# Reshaping a minibinder for an RloB domain-containing protein

The target is an RloB domain-containing protein from Bacillota: MTRNKKGKKGKRKIFILVEGKTEQMYFDCLRQQLRLSNVKIKTTVMKNSGRTWIEKAKLLIENDPSFRRDKATEVFVVFDKDEFTSNELKQMFKRAEEENFGIGFSNATFEIWLLAHFEAVTAKVLSKAAITNKLEVHLKNDYIKADSDQLDKMIKNLDLAVKNARSISEINFESQSTNIGELISNIRS

The starting binder is a helical design of 64 residues: DLSLRDVVFMHQWGQRARRSGVTVEELRAYVEAASARARAGESSPDDERELRAARAQLEFRESQ

The two are predicted to dock like this:
Amino acid sequence: MTRNKKGKKGKRKIFILVEGKTEQMYFDCLRQQLRLSNVKIKTTVMKNSGRTWIEKAKLLIENDPSFRRDKATEVFVVFDKDEFTSNELKQMFKRAEEENFGIGFSNATFEIWLLAHFEAVTAKVLSKAAITNKLEVHLKNDYIKADSDQLDKMIKNLDLAVKNARSISEINFESQSTNIGELISNIRS
Amino acid sequence: DLSLRDVVFMHQWGQRARRSGVTVEELRAYVEAASARARAGESSPDDERELRAARAQLEFRESQ
């Protein structure tokens, strides 16, 4: 066993809980394009007081028949700053740490990560309308939330997106940020 | 009572430590050394913040 560490390792079991349909479709498309058979996407649309959202995420994942809480099992929760108050965010981060959940976080919205698939993104805050306009220039079409065809096209540029978002990959509540590229790099490793 | 920034820092620190493969033994050794420096008055505010994060991570791992 110890002599062949490279050829014999436990397969990671990764659960990603997302809140919105755009994130759901994005990670579903990502999983399919990258053939990540060890990744399961769970989705819930819940208005919550922070800690409650994490508790419901825990229950949803623990009720999955394939879930086992062992050393190979990892859970990530994905959410945006603009859906929660500062107090809710504090409770969510505390609870996620207590559960050893990883966090995928975007300030202000997940769409800044989508924009990174086309151009470098920085700490300068863009409005939702500005992000949408930039996406539409690149897509040469209206941006359609949760559209699998548009998301599949974006995901072909994944490696570029990771590079384009690297400078804002730390979680930050005061400036534009997204750590989704680091999350994806983690689950691919 | 910890601020939002402190809670996020502790979380990010803990996640980086796990991803980098820091063992419980390495974490315990760090906490012991950093605590000794703090008792000697040789810790900056940044050092104290890191020590707080490391202690939280160690407590979590030892409770498993």
């Amino acid at each position: 066993m110890t002599r062949n560490k490279k050829g014999k390792k436990g397969k990671r079991k990764i659960f990603i809980l997302v809140e919105g349909k755009t994130e759901q479709m994005y990670f579903d498309c990502l999983r399919q394009q990258l053939r990540l058979s060890n990744v399961k996407i769970k989705t819930t649309v819940m208005k919550n007081s922070g800690r409650t959202w994490i508790e419901k995420a825990k229950l949803l994942i623990e009720n999955d028949p394939s879930f086992r809480r062992d050393k190979a099992t990892e859970v990530f929760v994905v959410f945006d700053k603009d859906e929660f108050t500062s107090n809710e965010l504090k409770q969510m981060f505390k609870r996620a740490e207590e559960e050893n959940f990883g966090i995928g976080f975007s300030n202000a919205t997940f769409e800044i990560w989508l924009l990174a698939h086309f151009e470098a993104v920085t700490a300068k805050v863009l409005s939702k309308a500005a992000i949408t306009n930039k996406l539409e220039v690149h897509l040469k079409n209206d941006y359609i939330k949760a559209d699998s065809d548009q998301l599949d096209k974006m995901i072909k540029n994944l490696d570029l997106a990771v590079k384009n978002a690297r400078s804002i990959s730390e979680i930050n509540f005061e400036s534009q940020s997204t750590n989704i590229g680091e999350l994806i790099s983690n689950i691919r490793s | 009572d910890l601020s939002l920034r402190d809670v996020v820092f502790m979380h990010q620190w803990g996640q980086r430590a796990r991803r980098s493969g820091v063992t419980v033994e390495e974490l315990r050794a760090y906490v012991e050394a950093a605590s000794a420096r703090a008792r000697a008055g040789e810790s900056s505010p940044d050092d104290e913040r890191e020590l707080r994060a490391a202690r939280a991570q160690l407590e979590f791992r030892e409770s498993q």

The binder's first helix lies across a target helix bearing Lys90, Phe93 and Glu97, a loop and strand running from Asn100 to Ile103, and a loop bearing Ile171 and Phe173. All structures and outcomes here are computed predictions, with no experimental confirmation. Each variant is made from the best design so far, the incumbent, and compared with it.

## 1. L4F, R5Y and V7F

What do three aromatic rings do early in helix 1?

Result: Predicted affinity is far lower, and the binder has no reliable placement. Binder Leu4 and Val7 originally fit against target Lys90 and its neighbours, while Arg5 pairs with target Glu174. Crowding by the rings is plausible, but no single change can be blamed.

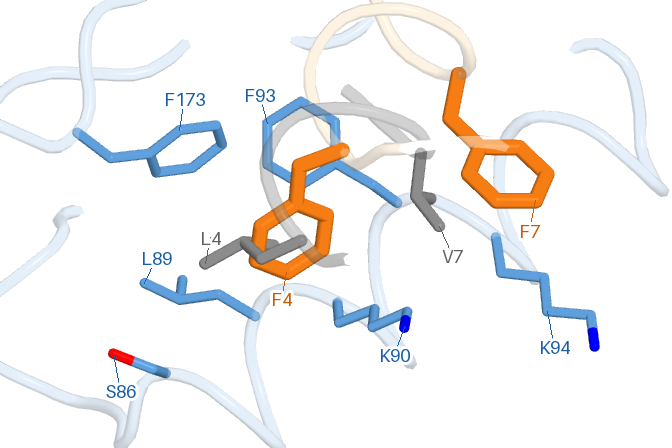
L4F and V7F near target Lys90, Phe93 and Phe173, with old side chains gray, new ones orange and target residues blue. In every panel, a dashed line is a polar contact in that particular model; the text goes by what most predictions agree on, which may be fewer bonds.

## 2. L2W and H11M

How does the binder fare with tryptophan in its opening loop and methionine in helix 1?

Result: Predicted affinity is much lower, with no dependable pose. The incumbent's Leu2 bonds to target Lys90 through backbone, which tryptophan could also offer. Its His11 touches target Phe93 and Ile103 and hydrogen-bonds to Glu97, so losing that polar ring may be the costlier change.

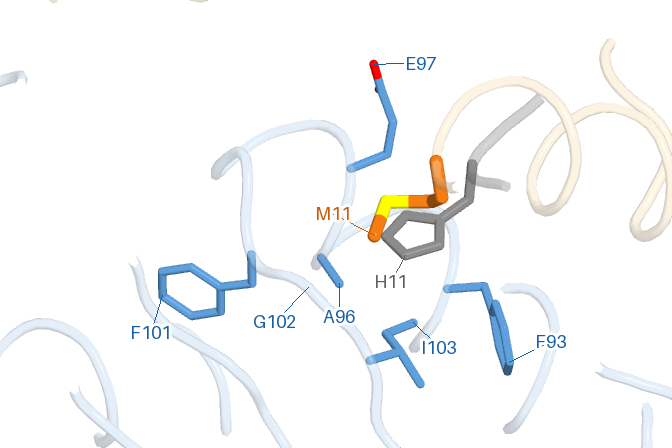
H11M beside target Phe93, Glu97 and Ile103.

## 3. D1Y, Q12H and R18Q

What follows from tyrosine at the chain's start and two polar swaps in helix 1?

Result: The variant's predicted affinity is far lower, and its position is uncertain. The changes disturb binder Asp1's salt bridge to target Lys90, Gln12's packing against target Ile171 and Arg18's hydrogen bond to target Asn100. Their effects cannot be separated.

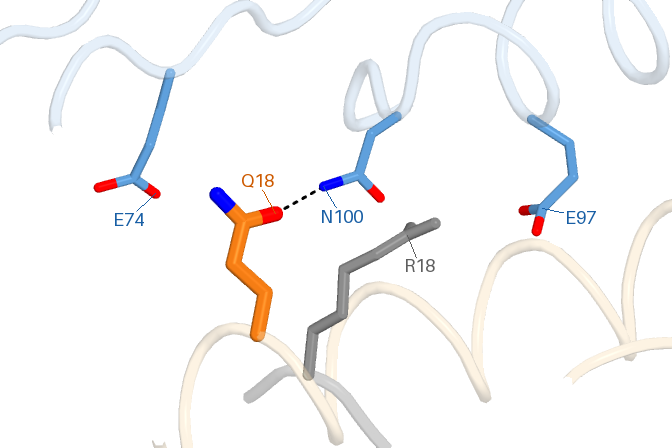
R18Q with target Glu74, Glu97 and Asn100.

## 4. L4A, V8I and R19H

What if helix 1 has one nonpolar side chain trimmed, another enlarged and an arginine replaced by histidine?

Result: Predicted affinity is higher, and all three changes enter the incumbent. Binder Ala4 keeps target Phe173 but gives up Leu89 and Lys90, while Ile8 covers target Ile171 and Phe173 and leaves Phe93. Binder His19 adds hydrogen bonds to target Asn186 and Ser189, and His11 gains one to target Ile103's backbone. These bonds may outweigh the lost packing.

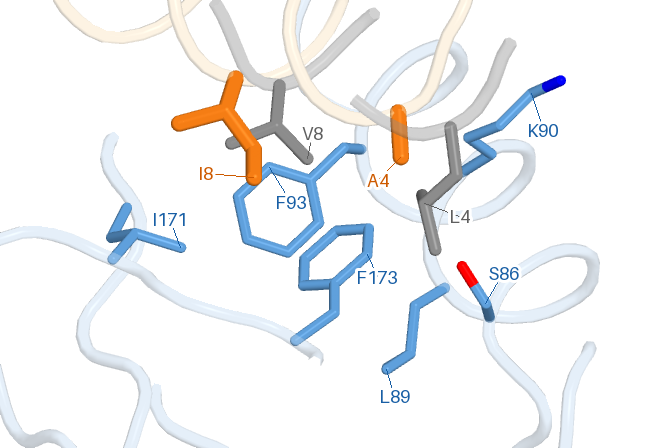
L4A and V8I among target Lys90, Phe93, Ile171 and Phe173.

## 5. Q15V

Does valine suit this helix 1 position more or less than glutamine?

Result: Valine gives higher predicted affinity and is carried forward. Binder Gln15's hydrogen bond to target Asn100 disappears, and Val15 only grazes target Gly102 and Asn186. Binder Arg18 also loses hydrogen bonds to target backbone, so the contacts do not explain the gain.

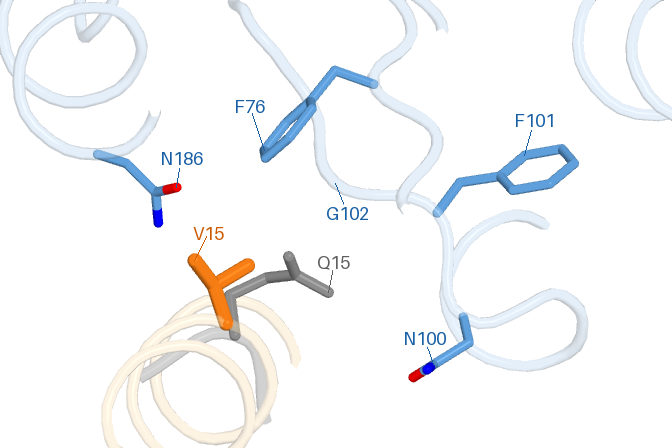
Q15V near target Asn100, Gly102 and Asn186.

## 6. H11N and Q12T

What happens with two smaller polar residues midway along helix 1?

Result: Predicted affinity is essentially unchanged, and the incumbent stays. Binder Asn11 keeps only His11's packing against target Ile103, and Thr12 loses Gln12's bond to target Ile171's backbone. Binder Ile8 reaches target Phe93, which may compensate.

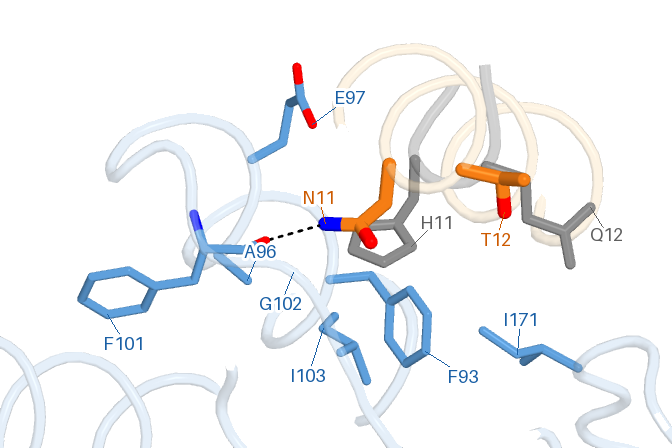
H11N and Q12T with target Phe93, Ile103 and Ile171.

## 7. Y30F and F60S

What comes of removing a hydroxyl from helix 2 and trading a ring for serine in helix 3?

Result: The pair yields higher predicted affinity and joins the incumbent. Binder Phe30 meets target Met1, where tyrosine has no lasting contact. Binder Ser60 replaces packing against target Glu99 and Asn100 with hydrogen bonds to Asn100 and the backbone of Glu97 and Glu98. A hydroxyl plausibly suits this polar helix end, though neither change is tested alone.

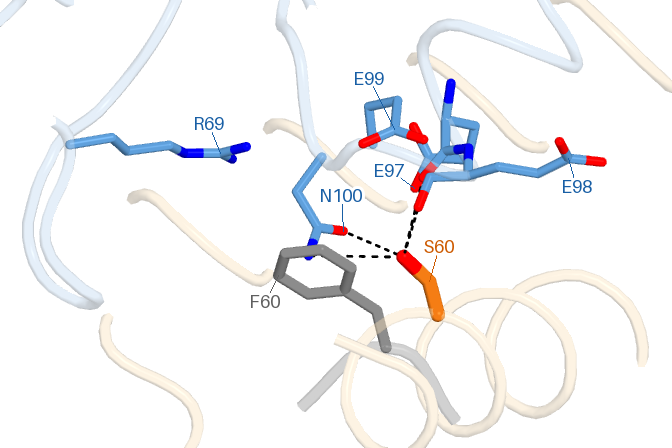
F60S beside target Glu97, Glu98 and Asn100.

## 8. A4M and V22A

How does a longer side chain in helix 1 combine with a shorter one in the following loop?

Result: Predicted affinity is far lower, and no clear pose emerges. The incumbent's Ala4 sits against target Lys90 and Phe173, and its Val22 against target Met1. Methionine may fit poorly or alanine may fall short; size alone is a doubtful explanation at position 4, which originally accommodates leucine.

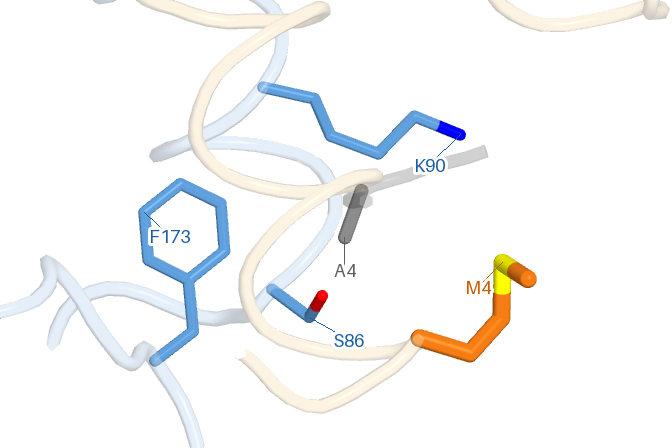
A4M, overlaid on the incumbent's pose, near target Ser86, Lys90 and Phe173.

## 9. R5D and R18W

What if two helix 1 arginines become aspartate and tryptophan?

Result: Predicted affinity is higher, so both changes are kept. Binder position 5 makes no lasting contact before or after. Binder Trp18 rests against target Asn100, giving up arginine's hydrogen bond there and its salt bridge to Glu97. The gain may come from new packing elsewhere: binder Ile8 against target Phe93, and binder His11 against target Ala96 and Glu97.

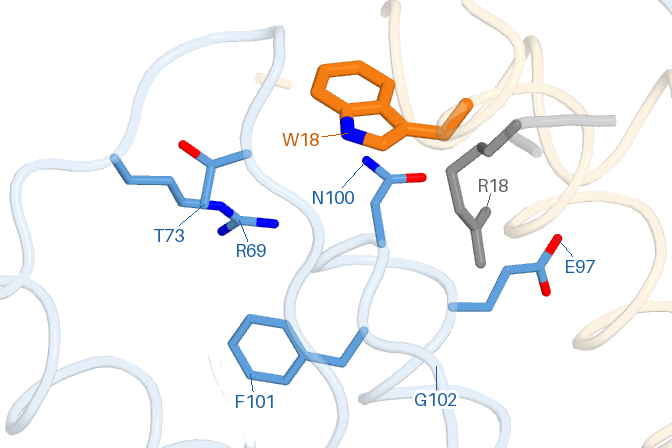
R18W with target Arg69, Glu97 and Asn100.

## 10. S20H and A53N

How do larger polar residues fare in helices 1 and 3?

Result: They give much lower predicted affinity and an unresolved placement. In the incumbent, Ser20 lies against target Arg3 and Ala53 just brushes target Glu97. Either spot may lack room.

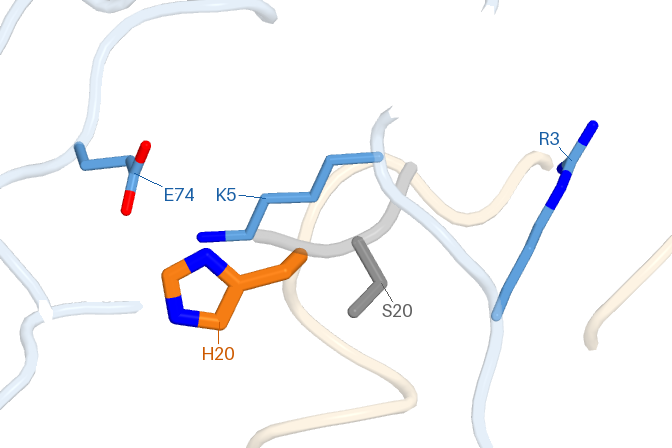
S20H, overlaid on the incumbent's pose, near target Arg3, Lys5 and Glu74.

## 11. V15A and R16L

What do alanine and leucine, both good helix formers, bring to helix 1?

Result: Predicted affinity is far lower, without a trustworthy pose. Binder Val15 by now nestles against target Asn100 and Phe101, while Arg16 has no steady partner. Alanine may shed useful packing, though an indirect effect of leucine remains possible.

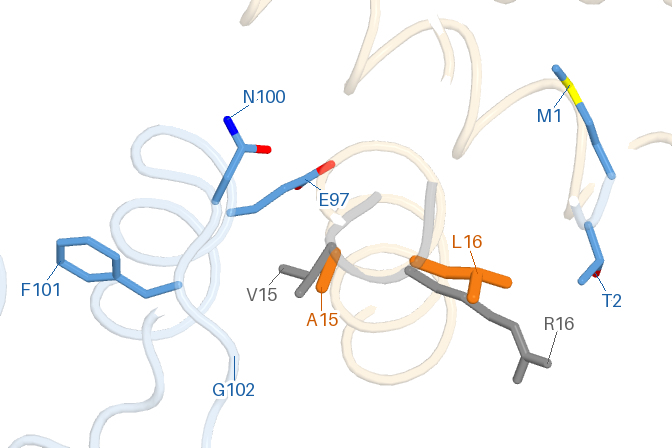
V15A and R16L, overlaid on the incumbent's pose, near target Met1, Asn100 and Phe101.

## 12. S3Q and W13D

What about glutamine in the opening loop and aspartate in helix 1?

Result: This variant has much lower predicted affinity and no settled position. The incumbent's Ser3 only skims target Lys90, whereas its Trp13 lies against target Met1. Aspartate removes that nonpolar surface and may also weaken the helix.

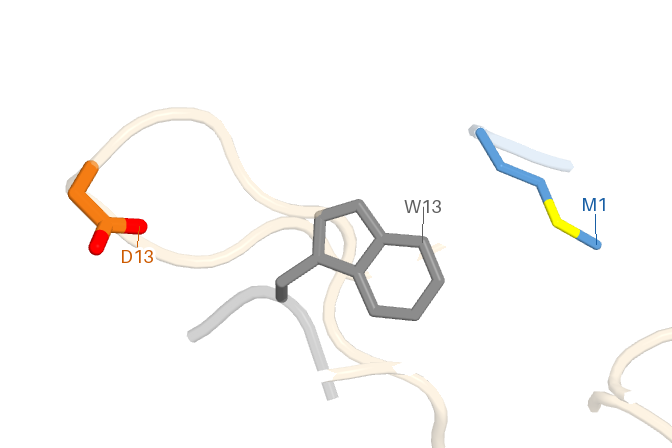
W13D, overlaid on the incumbent's pose, beside target Met1.

## 13. M10K

How does a single added positive charge in helix 1 fare?

Result: Predicted affinity is far lower, and the pose becomes unreliable. Binder Met10 makes only glancing contact with target Glu97, which cannot explain so large a loss. A nearby acid evidently does not guarantee a useful salt bridge.

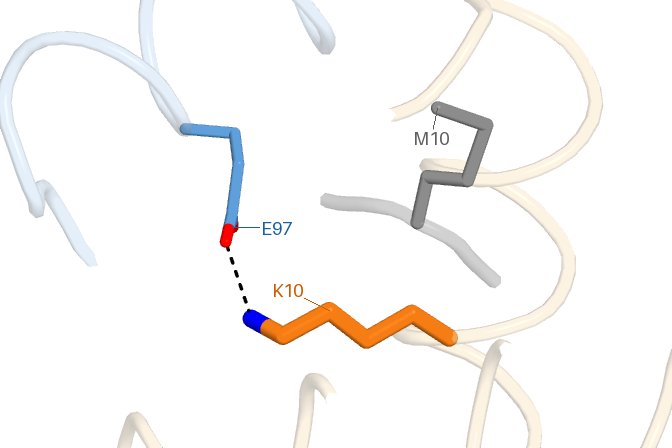
M10K beside target Glu97.

## 14. E26R and L27F

What do a charge reversal and an added ring do in helix 2?

Result: Much lower predicted affinity follows, with no convincing placement. The incumbent's Glu26 and Leu27 scarcely reach target Met1, so direct contacts reveal little. The binder's own packing or charge balance may be disturbed.

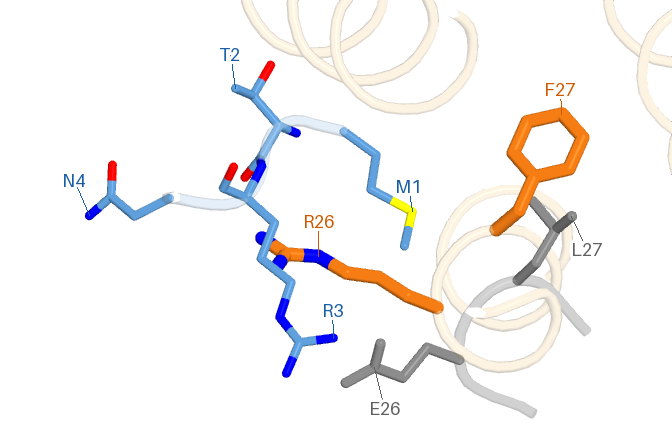
E26R and L27F, overlaid on the incumbent's pose, near target Met1 and Arg3.

## 15. S3Y and H11F

What happens with tyrosine in the opening loop and phenylalanine in helix 1?

Result: Predicted affinity is far lower, and the binder cannot be placed reliably. Binder Ser3 is peripheral, but His11 nests among target Phe93, Ala96, Glu97, Gly102 and Ile103 and bonds to Phe101's backbone. Phenylalanine's side chain cannot hydrogen-bond. A need for polarity would fit the methionine and asparagine variants too, although each carries a second change.

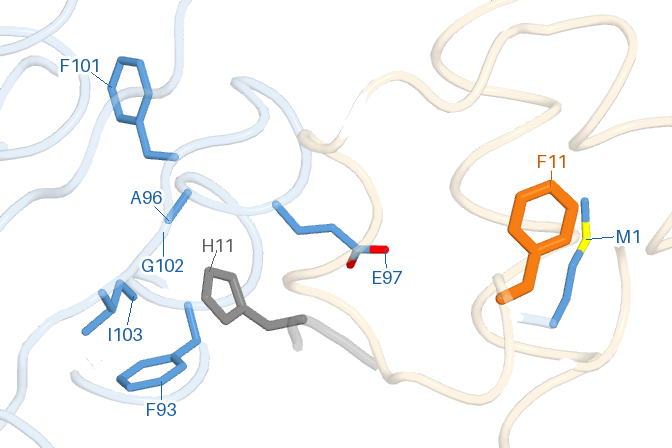
H11F, overlaid on the incumbent's pose, among target Phe93, Glu97, Phe101 and Ile103.

## What the target wants

The best design is variant 9, with far higher predicted affinity than the start. It carries L4A, R5D, V8I, Q15V, R18W, R19H, Y30F and F60S.

Its sequence is: DLSADDVIFMHQWGVRAWHSGVTVEELRAFVEAASARARAGESSPDDERELRAARAQLESRESQ

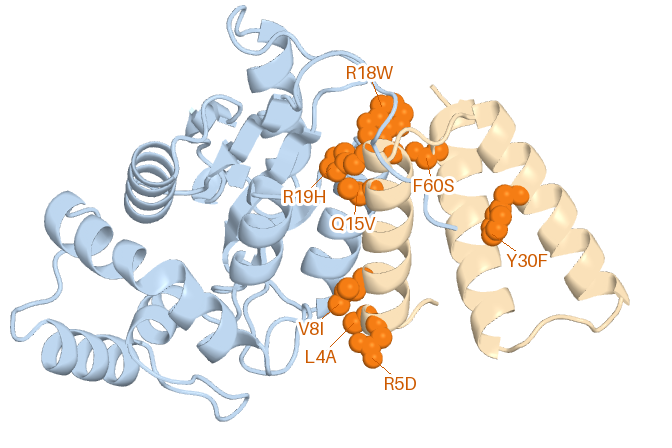
The final complex, with the target pale blue, the binder pale orange and changed side chains as orange spheres.

The predictions favor an interface carried by helix 1. Modestly sized nonpolar residues at binder positions 4, 7 and 8 cover target Phe93, Ile171, Phe173, Lys90 and Lys94. Position 11 appears to need a compact polar residue beside target Ile103. Binder Val15, the only gain isolated by a single change, joins Trp18 against target Asn100, while binder His19 ends up against target Glu74 and Phe76.

Binder Trp13, Val22 and Phe30 offer nonpolar surface to target Met1. On helix 3, Gln57 hydrogen-bonds to target Asn100, whereas Ser60's bonds do not persist.

The predictions disfavor lysine at binder position 10. Less certainly, because the changes come in groups, they also disfavor rings at 4 and 7, nonpolar residues at 11, aspartate at 13, alanine at 15 or 22, and extra bulk at 20, 26, 27 or 53.